Engineer: The target is a bacterial restriction endonuclease: MCRMSVLAPYNPLEKRHLAESVANALLHRPIEPLAPTQPFEGAGIYAIYYTGDFPAYAKVADKNRDGAFALPIYIGKADPMGGRRGGDFDAPHGRALWNRLADHAKSVAQADNLTSEDFACRFLAVDDVWIRMAERMLISWHFPVWNLVVDGFGNHDPGGRRATQYRSPWDVLHPGRTWAVKLADSGVTPEDISTKVATHLEARERAEQEKAAADEAAAKS

The starting minibinder is: QSSGYSLSERREILKEVLKQVVFVVFLLRNGGPSAPNEEKIEKFIEKMAKILRSLGYDVDGMDLYELMFFVSEELEEVEEELEEEEEEEQ

Computed backbone of the complex, before any changes:
């Protein structure tokens, strides 16, 4: 009788707890400027924070001022070489995380109505097995506006793509990325996007205010 | 891919499903007394599952977090396939 490898059933609850541990580790990292000045190696996850004066983001900036940095505007990841379908668990990660942060710094620097100094980040170099689940966890925890409402921040230059590609909401609201000017106009306006941002942040704020009131009431009893 | 949807259509449906699932998870973590109860969550899961089955996915028996991770992984796979098609056209 041949040796049989009995595979344990997949247990997403166990992976969830490990991913939560990685996500919490990110939130304990120090705040640094977007983009870190010294290159470093590794893949991983990151959170970007906004503190500036763009009107649609006032509620985001309010949560981040005075060193609080409580509400990321964007959660992202930098996968190792080979991405999701890469199989070499032990392969060098290169500078995937640093390069990704540098690309984001370039995007905000190019935007006509954003200021680079209004952005900061937390980042964590981490084993690629947990990067995707941890990023998804962080997105669900914070409900970040650039992940869920103002899509397209993370897009790459499409190169020689046909003109039928539509300009992302991010590039509509924050014009200036040179490659995005060439994309087709979707007909969505900055005002349409700002209204969706307001609705999103109001829903988020209402949920948090209800929880805070309940917690305060319990503590006083 | 087993449905009649194009890769682009599949991506857009998966993005919308993921956004709704993420919001429900957010409400459970942060919503206090107005967070959805178990019955509402079960109805929500069935609604999302119907959409995902129309795309050809087998999601029977998944809870909310399993659904979130499943949809996230499938969305990334579809996005990678779309990038590959675009590169071949260039």
């Amino acid at each position: 009788m041949c040796r049989m490898s009995v595979l344990a059933p997949y247990n997403p609850l166990e992976k969830r707890h490990l991913a939560e541990s990685v996500a919490n580790a990110l939130l304990h990292r120090p705040i640094e400027p977007l983009a870190p000045t010294q290159p470093f190696e590794g893949a991983g996850i990151y959170a970007i924070y906004y503190t500036g004066d763009f009107p649609a983001y006032a509620k985001v900036a309010d949560k981040n001022r005075d060193g609080a940095f409580a509400l990321p505007i964007y959660i992202g990841k930098a996968d190792p070489m080979g991405g999701r379908r890469g199989g070499d668990f032990d392969a060098p990660h290169g500078r995937a995380l640093w390069n990704r942060l540098a690309d984001h710094a370039k995007s905000v620097a190019q935007a006509d109505n954003l200021t680079s100094e209004d952005f900061a980040c937390r980042f964590l170099a981490v084993d690629d097995v947990w990067i995707r689940m941890a990023e998804r966890m962080l997105i669900s925890w914070h409900f970040p506006v650039w992940n869920l409402v103002v899509d397209g921040f993370g897009n790459h230059d499409p190169g020689g793509r046909r003109a039928t590609q539509y300009r992302s909401p991010w590039d509509v609201l924050h014009p200036g990325r040179t490659w995005a000017v060439k994309l087709a106009d979707s007909g969505v306006t900055p005002e349409d996007i700002s209204t969706k941002v307001a609705t999103h942040l109001e829903a988020r704020e209402r949920a948090e205010q209800e929880k805070a009131a309940a917690d305060e009431a319990a503590a006083k009893s | 891919q087993s449905s009649g949807y194009s890769l682009s259509e599949r991506r857009e449906i998966l993005k919308e499903v993921l956004k709704q699932v993420v919001f429900v998870v957010f409400l459970l973590r942060n919503g206090g007394p107005s967070a959805p109860n178990e019955e509402k969550i079960e109805k929500f899961i069935e609604k999302m599952a119907k959409i995902l089955r129309s795309l050809g996915y087998d999601v029977d028996g998944m809870d909310l977090y399993e659904l979130m991770f499943f949809v996230s992984e499938e969305l990334e796979e579809v996005e990678e396939e779309l990038e590959e098609e675009e590169e071949e056209e260039q």

Analyst: Every structure and outcome here is computed, not measured.

Engineer: The first candidate is S72A/E74Q. In binder helix 3, S72 rests against target R136, while E74 has no steady partner.

Analyst: Predicted binding is essentially unchanged, so the starting design remains the parent. A72 still meets target R136 and Q74 stays free, which suggests the serine hydroxyl adds little here.

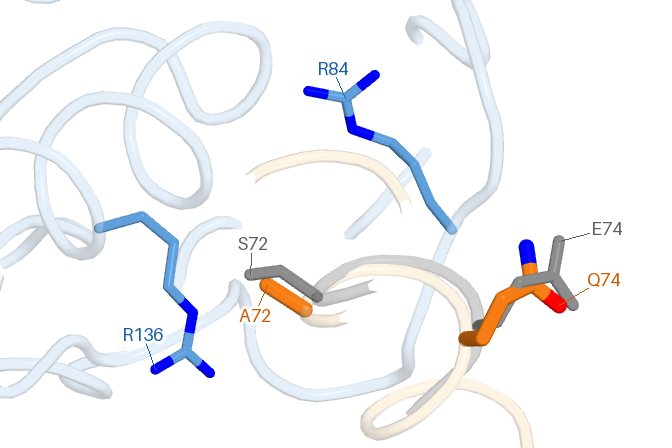
S72A/E74Q near target R84 and R136, with old side chains gray, new ones orange and target residues blue. The close-ups each come from a single predicted structure, whose polar contacts are dashed; the description keeps to bonds found in a majority of the models.

Engineer: What about R29E/M68P? Binder R29, in helix 1, lies against target W141, and M68, in helix 3, against target S140.

Analyst: The modelled interface deteriorates. E29 trades the tryptophan for a salt bridge with target R16, and P68 loses its contact. Proline may also distort the helix, though either swap could be responsible.

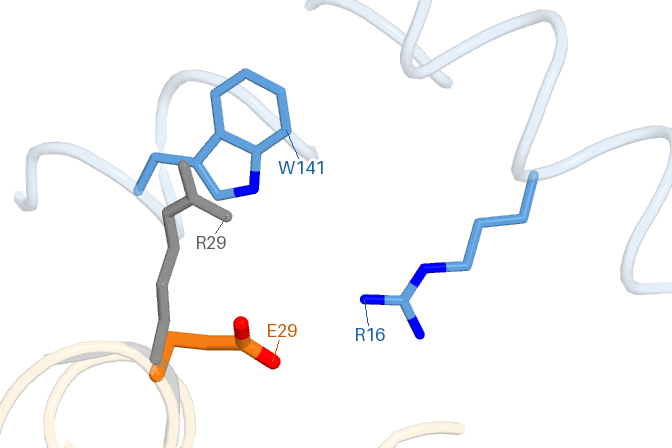
R29E with target R16 and W141.

Engineer: And F26Y/Q90V? Binder F26 sits against target H142, F143 and R204, and the terminal Q90 hydrogen-bonds to the backbone of target P158.

Analyst: The modelled interaction holds level. Y26 adds contact with target W141 and hydrogen bonds to R204 and E208, while V90 meets target R161. The extra bonds bring no evident net gain.

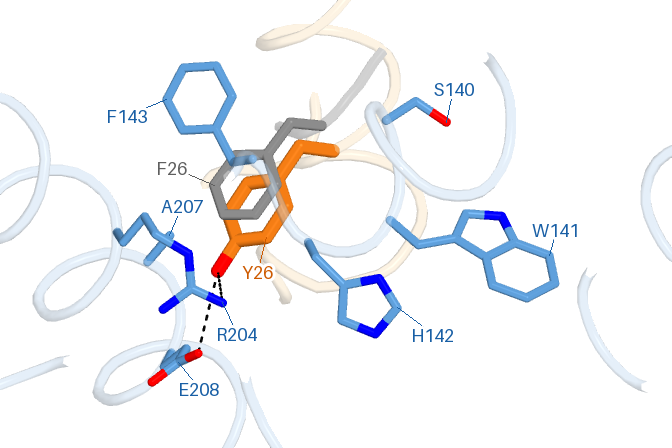
F26Y with target W141, H142, F143, R204 and E208.

Engineer: Suppose F26Y comes with F23R, where the binder's phenylalanine touches target F143?

Analyst: That pair is predicted to boost binding, and it becomes the parent. R23 still lies against target F143, Y26 hydrogen-bonds to target R204, and binder E73 gains a salt bridge with target R132. Arginine can lay its side chain across an aromatic ring while tolerating water, which may help, but neither swap is tested alone.

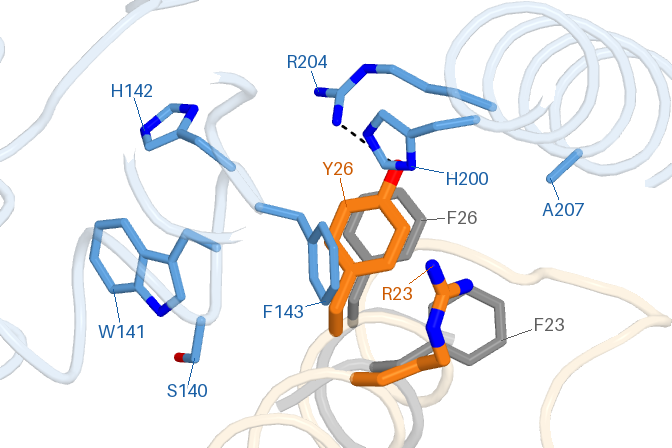
F23R/F26Y with target W141, H142, F143 and R204.

Engineer: Next is K19R/Y26F. Binder K19 touches target L148 and hydrogen-bonds to its backbone, while Y26 has that bond to target R204.

Analyst: This candidate is less likely to bind, by the model. R19 only grazes target L148, and F26 keeps its ring contacts without the hydrogen bond. Either loss could matter.

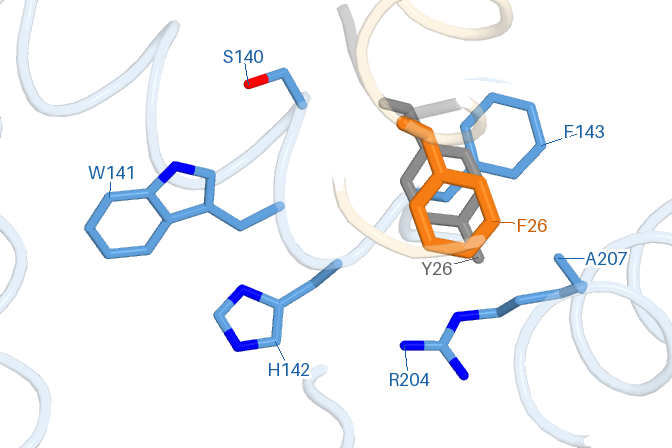
Y26F with target W141, H142, F143 and R204.

Engineer: How does K19P/S34V fare? Besides K19's hold on target L148, it alters the binder's loop serine that hydrogen-bonds to target E210.

Analyst: The modelled interaction gets much weaker. P19 merely brushes target F143, and V34 hardly reaches target A207 and E210. Both hydrogen bonds disappear, and proline probably strains helix 1.

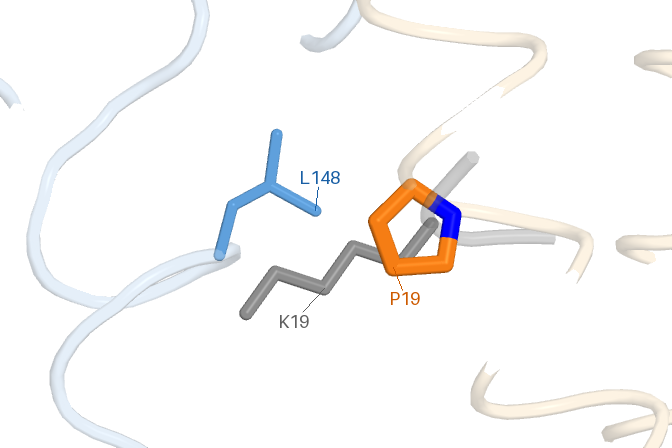
K19P with target L148.

Engineer: Then M68R/E84R? In the parent, M68 lies against target R136 and S140, and E84 has no lasting contact.

Analyst: It is computed to be strongly unfavorable, with no reliable placement of the binder. Added positive charge near target R136 could be repulsive, but that is an inference from the parent's structure.

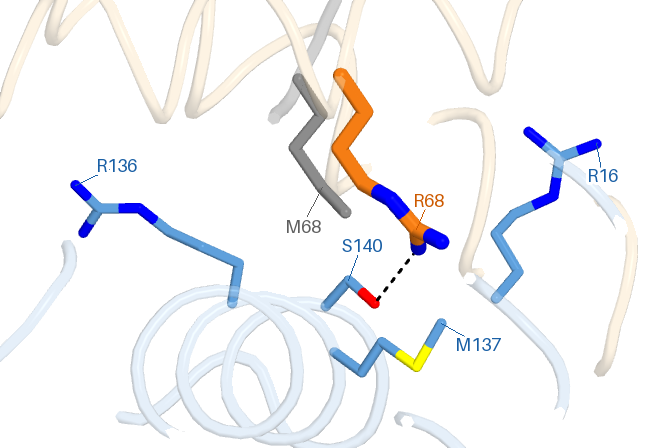
M68R with target R16, R136, M137 and S140.

Engineer: What if that methionine becomes glutamine, in N30Q/M68Q? Binder N30 hydrogen-bonds to the backbone of target W141.

Analyst: Predicted binding stays about the same. Q30 gives up that bond and skims target A207, E208 and K211, while Q68 bonds to the backbone of target R136. Position 68 seems to tolerate a neutral polar side chain.

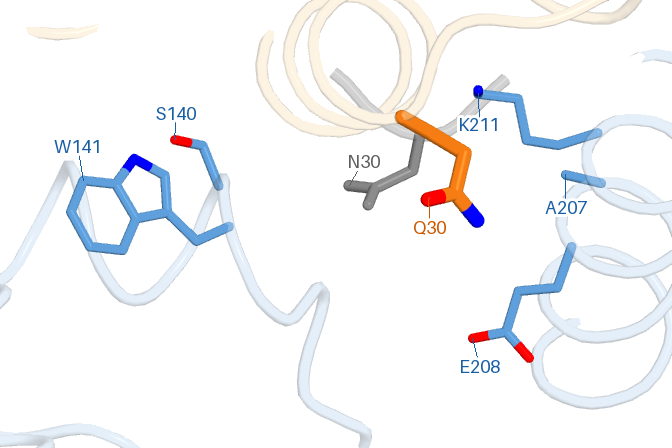
N30Q with target W141, A207, E208 and K211.

Engineer: Now V25Y/N30Y, replacing the binder's valine against target S140 and the asparagine bonded to target W141.

Analyst: The modelled interface deteriorates sharply, and the binder finds no dependable position. Two bulky rings may crowd helix 1 away from the target, although their effects can't be separated.

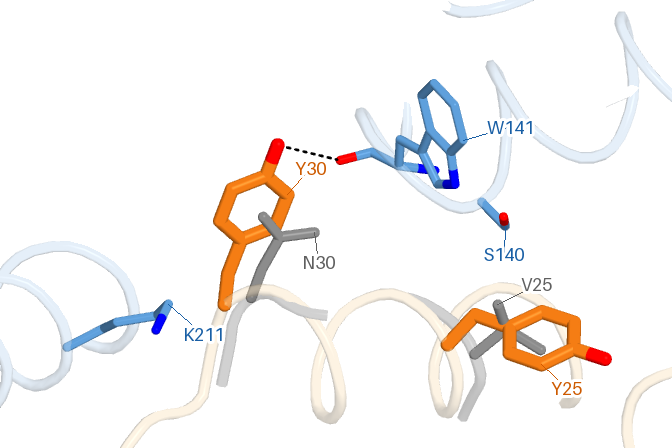
V25Y/N30Y with target S140, W141 and K211.

Engineer: What happens with E73F/E76K/E80I? All three helix 3 glutamates form salt bridges with target R132, and E76 also pairs with target K77.

Analyst: The triple swap is predicted to diminish binding greatly, leaving the arrangement uncertain. Removing three acids and adding a lysine probably spoils the charge match with this basic patch.

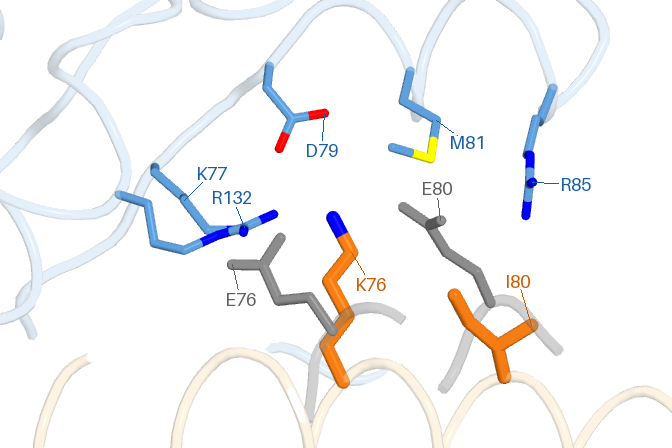
E76K/E80I with target K77, D79, R85 and R132.

Engineer: And Y26I/N30R? Binder Y26 covers target W141, H142, F143 and R204, and N30 bonds to the W141 backbone.

Analyst: By the model, it is far less likely to bind, and no trustworthy complex emerges. Isoleucine lacks the broad aromatic face, and arginine might be repelled by target R204 or K211.

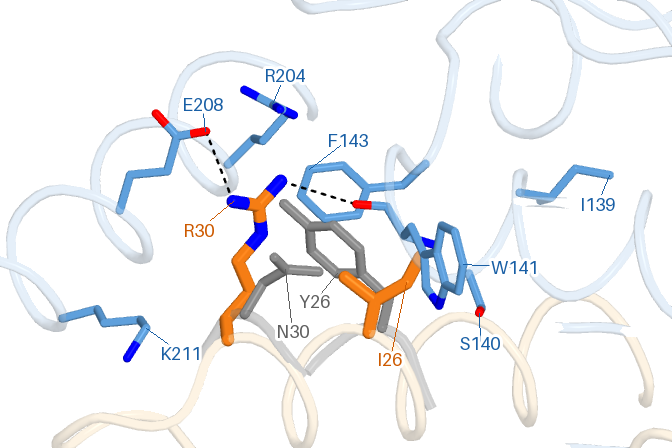
Y26I/N30R with target W141, F143, R204 and K211.

Engineer: Consider L18D/V22I in helix 1. L18 touches target R136, and V22 nestles among target I139, S140, F143 and L148.

Analyst: The modelled interaction gets stronger, making this the new parent. D18 forms a salt bridge with target R136, and I22 keeps the valine's partners. Charge pairing and fuller filling of a mostly hydrophobic patch could both contribute, even though binder E73 and E80 lose their bridges to target R132.

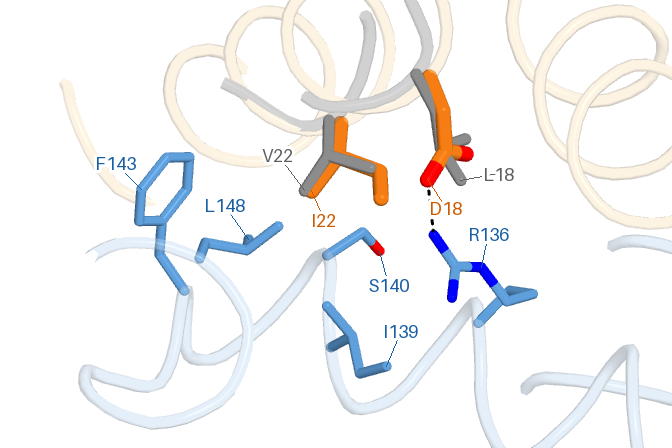
L18D/V22I with target R136, I139, S140, F143 and L148.

Engineer: What of S72T/E76W? Binder S72 now hydrogen-bonds to target R136, and E76 bridges target K77 and R132, though it lies near the like-charged target D79.

Analyst: This is computed to be unfavorable. T72 keeps the contact but not the bond, and W76 leans on target R84 and R132. That packing probably can't replace two salt bridges.

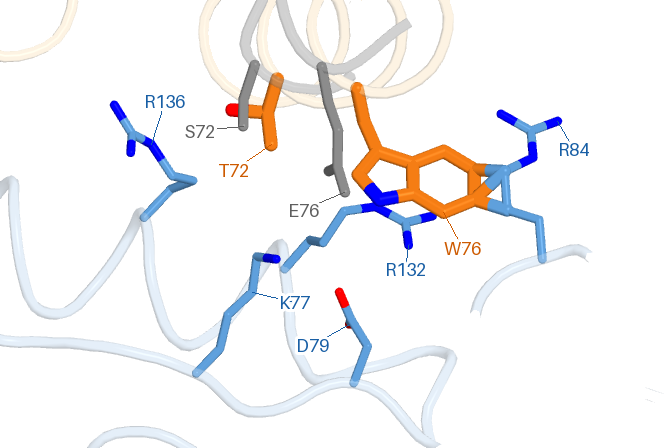
S72T/E76W with target K77, D79, R84, R132 and R136.

Engineer: Y26Q/E76R changes the same glutamate, along with the binder's ring spanning target S140 through F143 and R204.

Analyst: Predicted binding drops steeply. Q26 retains only target F143, and R76 puts positive charge beside target R132. Lost aromatic coverage and repulsion are both plausible causes.

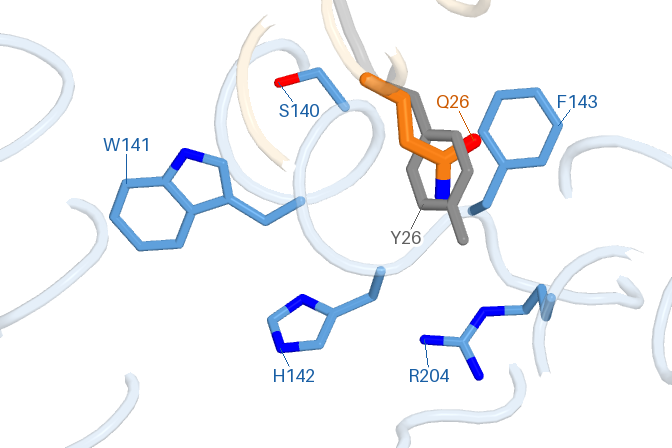
Y26Q with target S140, W141, H142, F143 and R204.

Engineer: How about K19R/N30Q/K43A? Binder K19 and N30 bond to the backbones of target L148 and W141, respectively, and K43, in helix 2, has no steady partner.

Analyst: The modelled interface is no better or worse. This time R19 keeps the backbone bond and adds a salt bridge with target D151. Q30 only brushes target W141 and K211, and A43 stays clear. Arginine at 19 therefore seems tolerable when that bond survives.

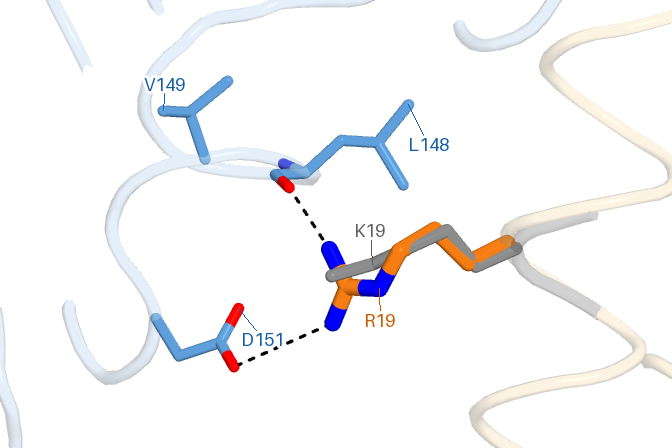
K19R with target L148, V149 and D151.

Engineer: And D18Q/R29L? Binder D18 pairs with target R136, and R29 lies against target W141.

Analyst: The modelled interaction gets weaker. Q18 has no steady contact, while L29 still meets the tryptophan. The missing salt bridge is a likely cause, though leucine may also suit that ring less well than arginine.

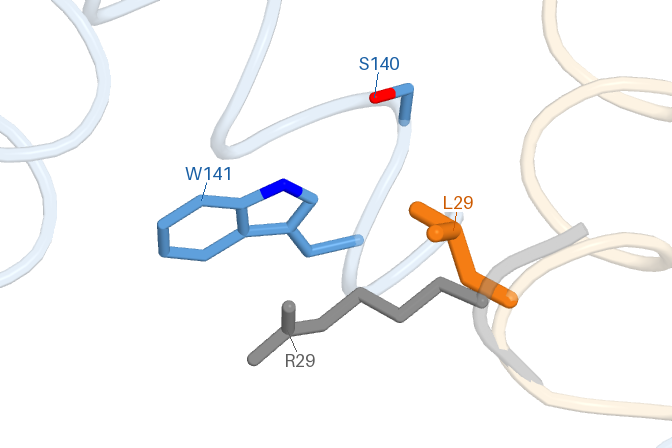
R29L with target S140 and W141.

Engineer: Next, V25L/Y26F/N30M. Binder V25 touches target S140, Y26 spans target S140 through F143 and R204, and N30 bonds to the backbone of target W141.

Analyst: The modelled interface improves, and this candidate takes over as parent. L25 stays on target S140, F26 retains target W141, F143 and R204, and M30 settles against target A207, E208 and K211. Binder K19 also gains a bridge to target D151. Flexible methionine may fit well along that target helix, but the three swaps share the credit.

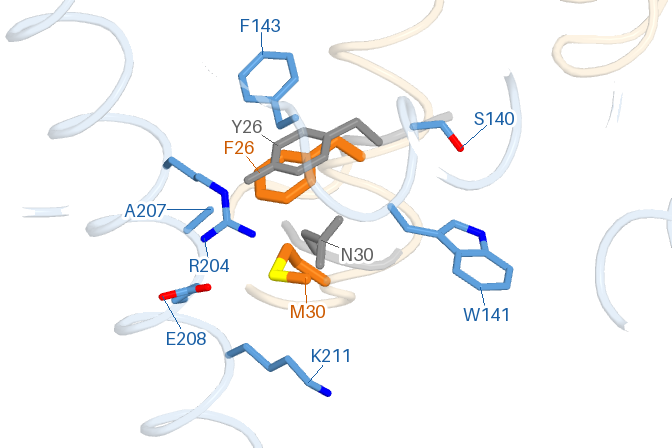
Y26F/N30M with target W141, F143, R204, A207, E208 and K211.

Engineer: What about R23P/Y65F? Binder R23 rests on target F143, and Y65, in helix 3, on target R16 and M137.

Analyst: The pair is predicted to diminish binding. Both new residues keep those partners, but binder K19 loses its packing and hydrogen bond with target L148. Proline may disturb the helical turn between 19 and 23.

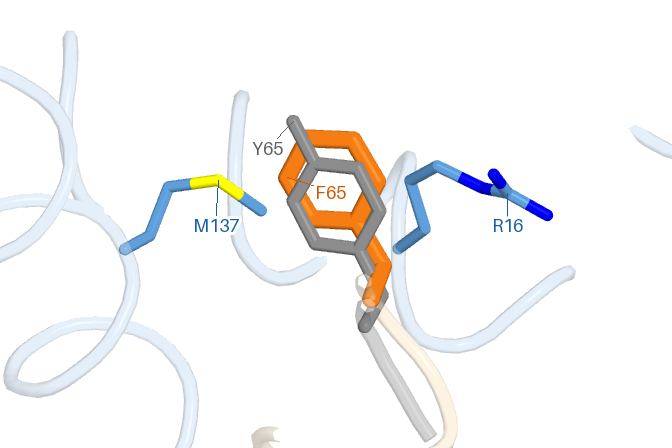
Y65F with target R16 and M137.

Engineer: Which design comes out best overall?

Analyst: The parent carrying L18D/V22I/F23R/V25L/N30M, with position 26 back to phenylalanine. Its modelled complex is confident, and it is predicted to bind far better than the start: QSSGYSLSERREILKEVDKQVIRVLFLLRMGGPSAPNEEKIEKFIEKMAKILRSLGYDVDGMDLYELMFFVSEELEEVEEELEEEEEEEQ

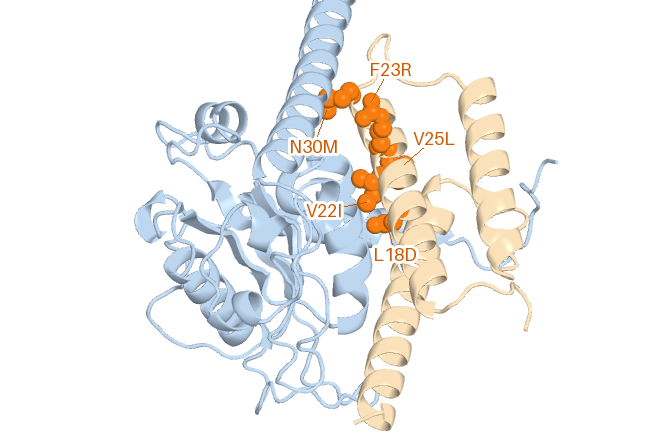
The final complex, with the target pale blue, the binder pale orange and side chains that differ from the start as orange spheres.

Engineer: So what does this target want from a binder?

Analyst: The predictions favor a helix 1 that covers the target's patch from I139 to F143, plus L148. That means aliphatic side chains at binder 22 and 25, phenylalanine or tyrosine at 26, and methionine at 30 reaching toward target A207. Arginines at 23 and 29 lie against target rings. Lysine or arginine at 19 can engage the backbone of target L148 and the charge of D151, while serine at 34 bonds to target E210.

They also favor acids facing the target's basic residues: binder D18 against R136, and binder E76 against K77 and R132. Binder Y65, M68 and F69 supply helix 3's packing.

The things to avoid are prolines in the contacting helices, losing the ring at 26, tyrosines at both 25 and 30, and positive charge at 68 or 76. Since the swaps come in groups, each single-position preference remains an inference.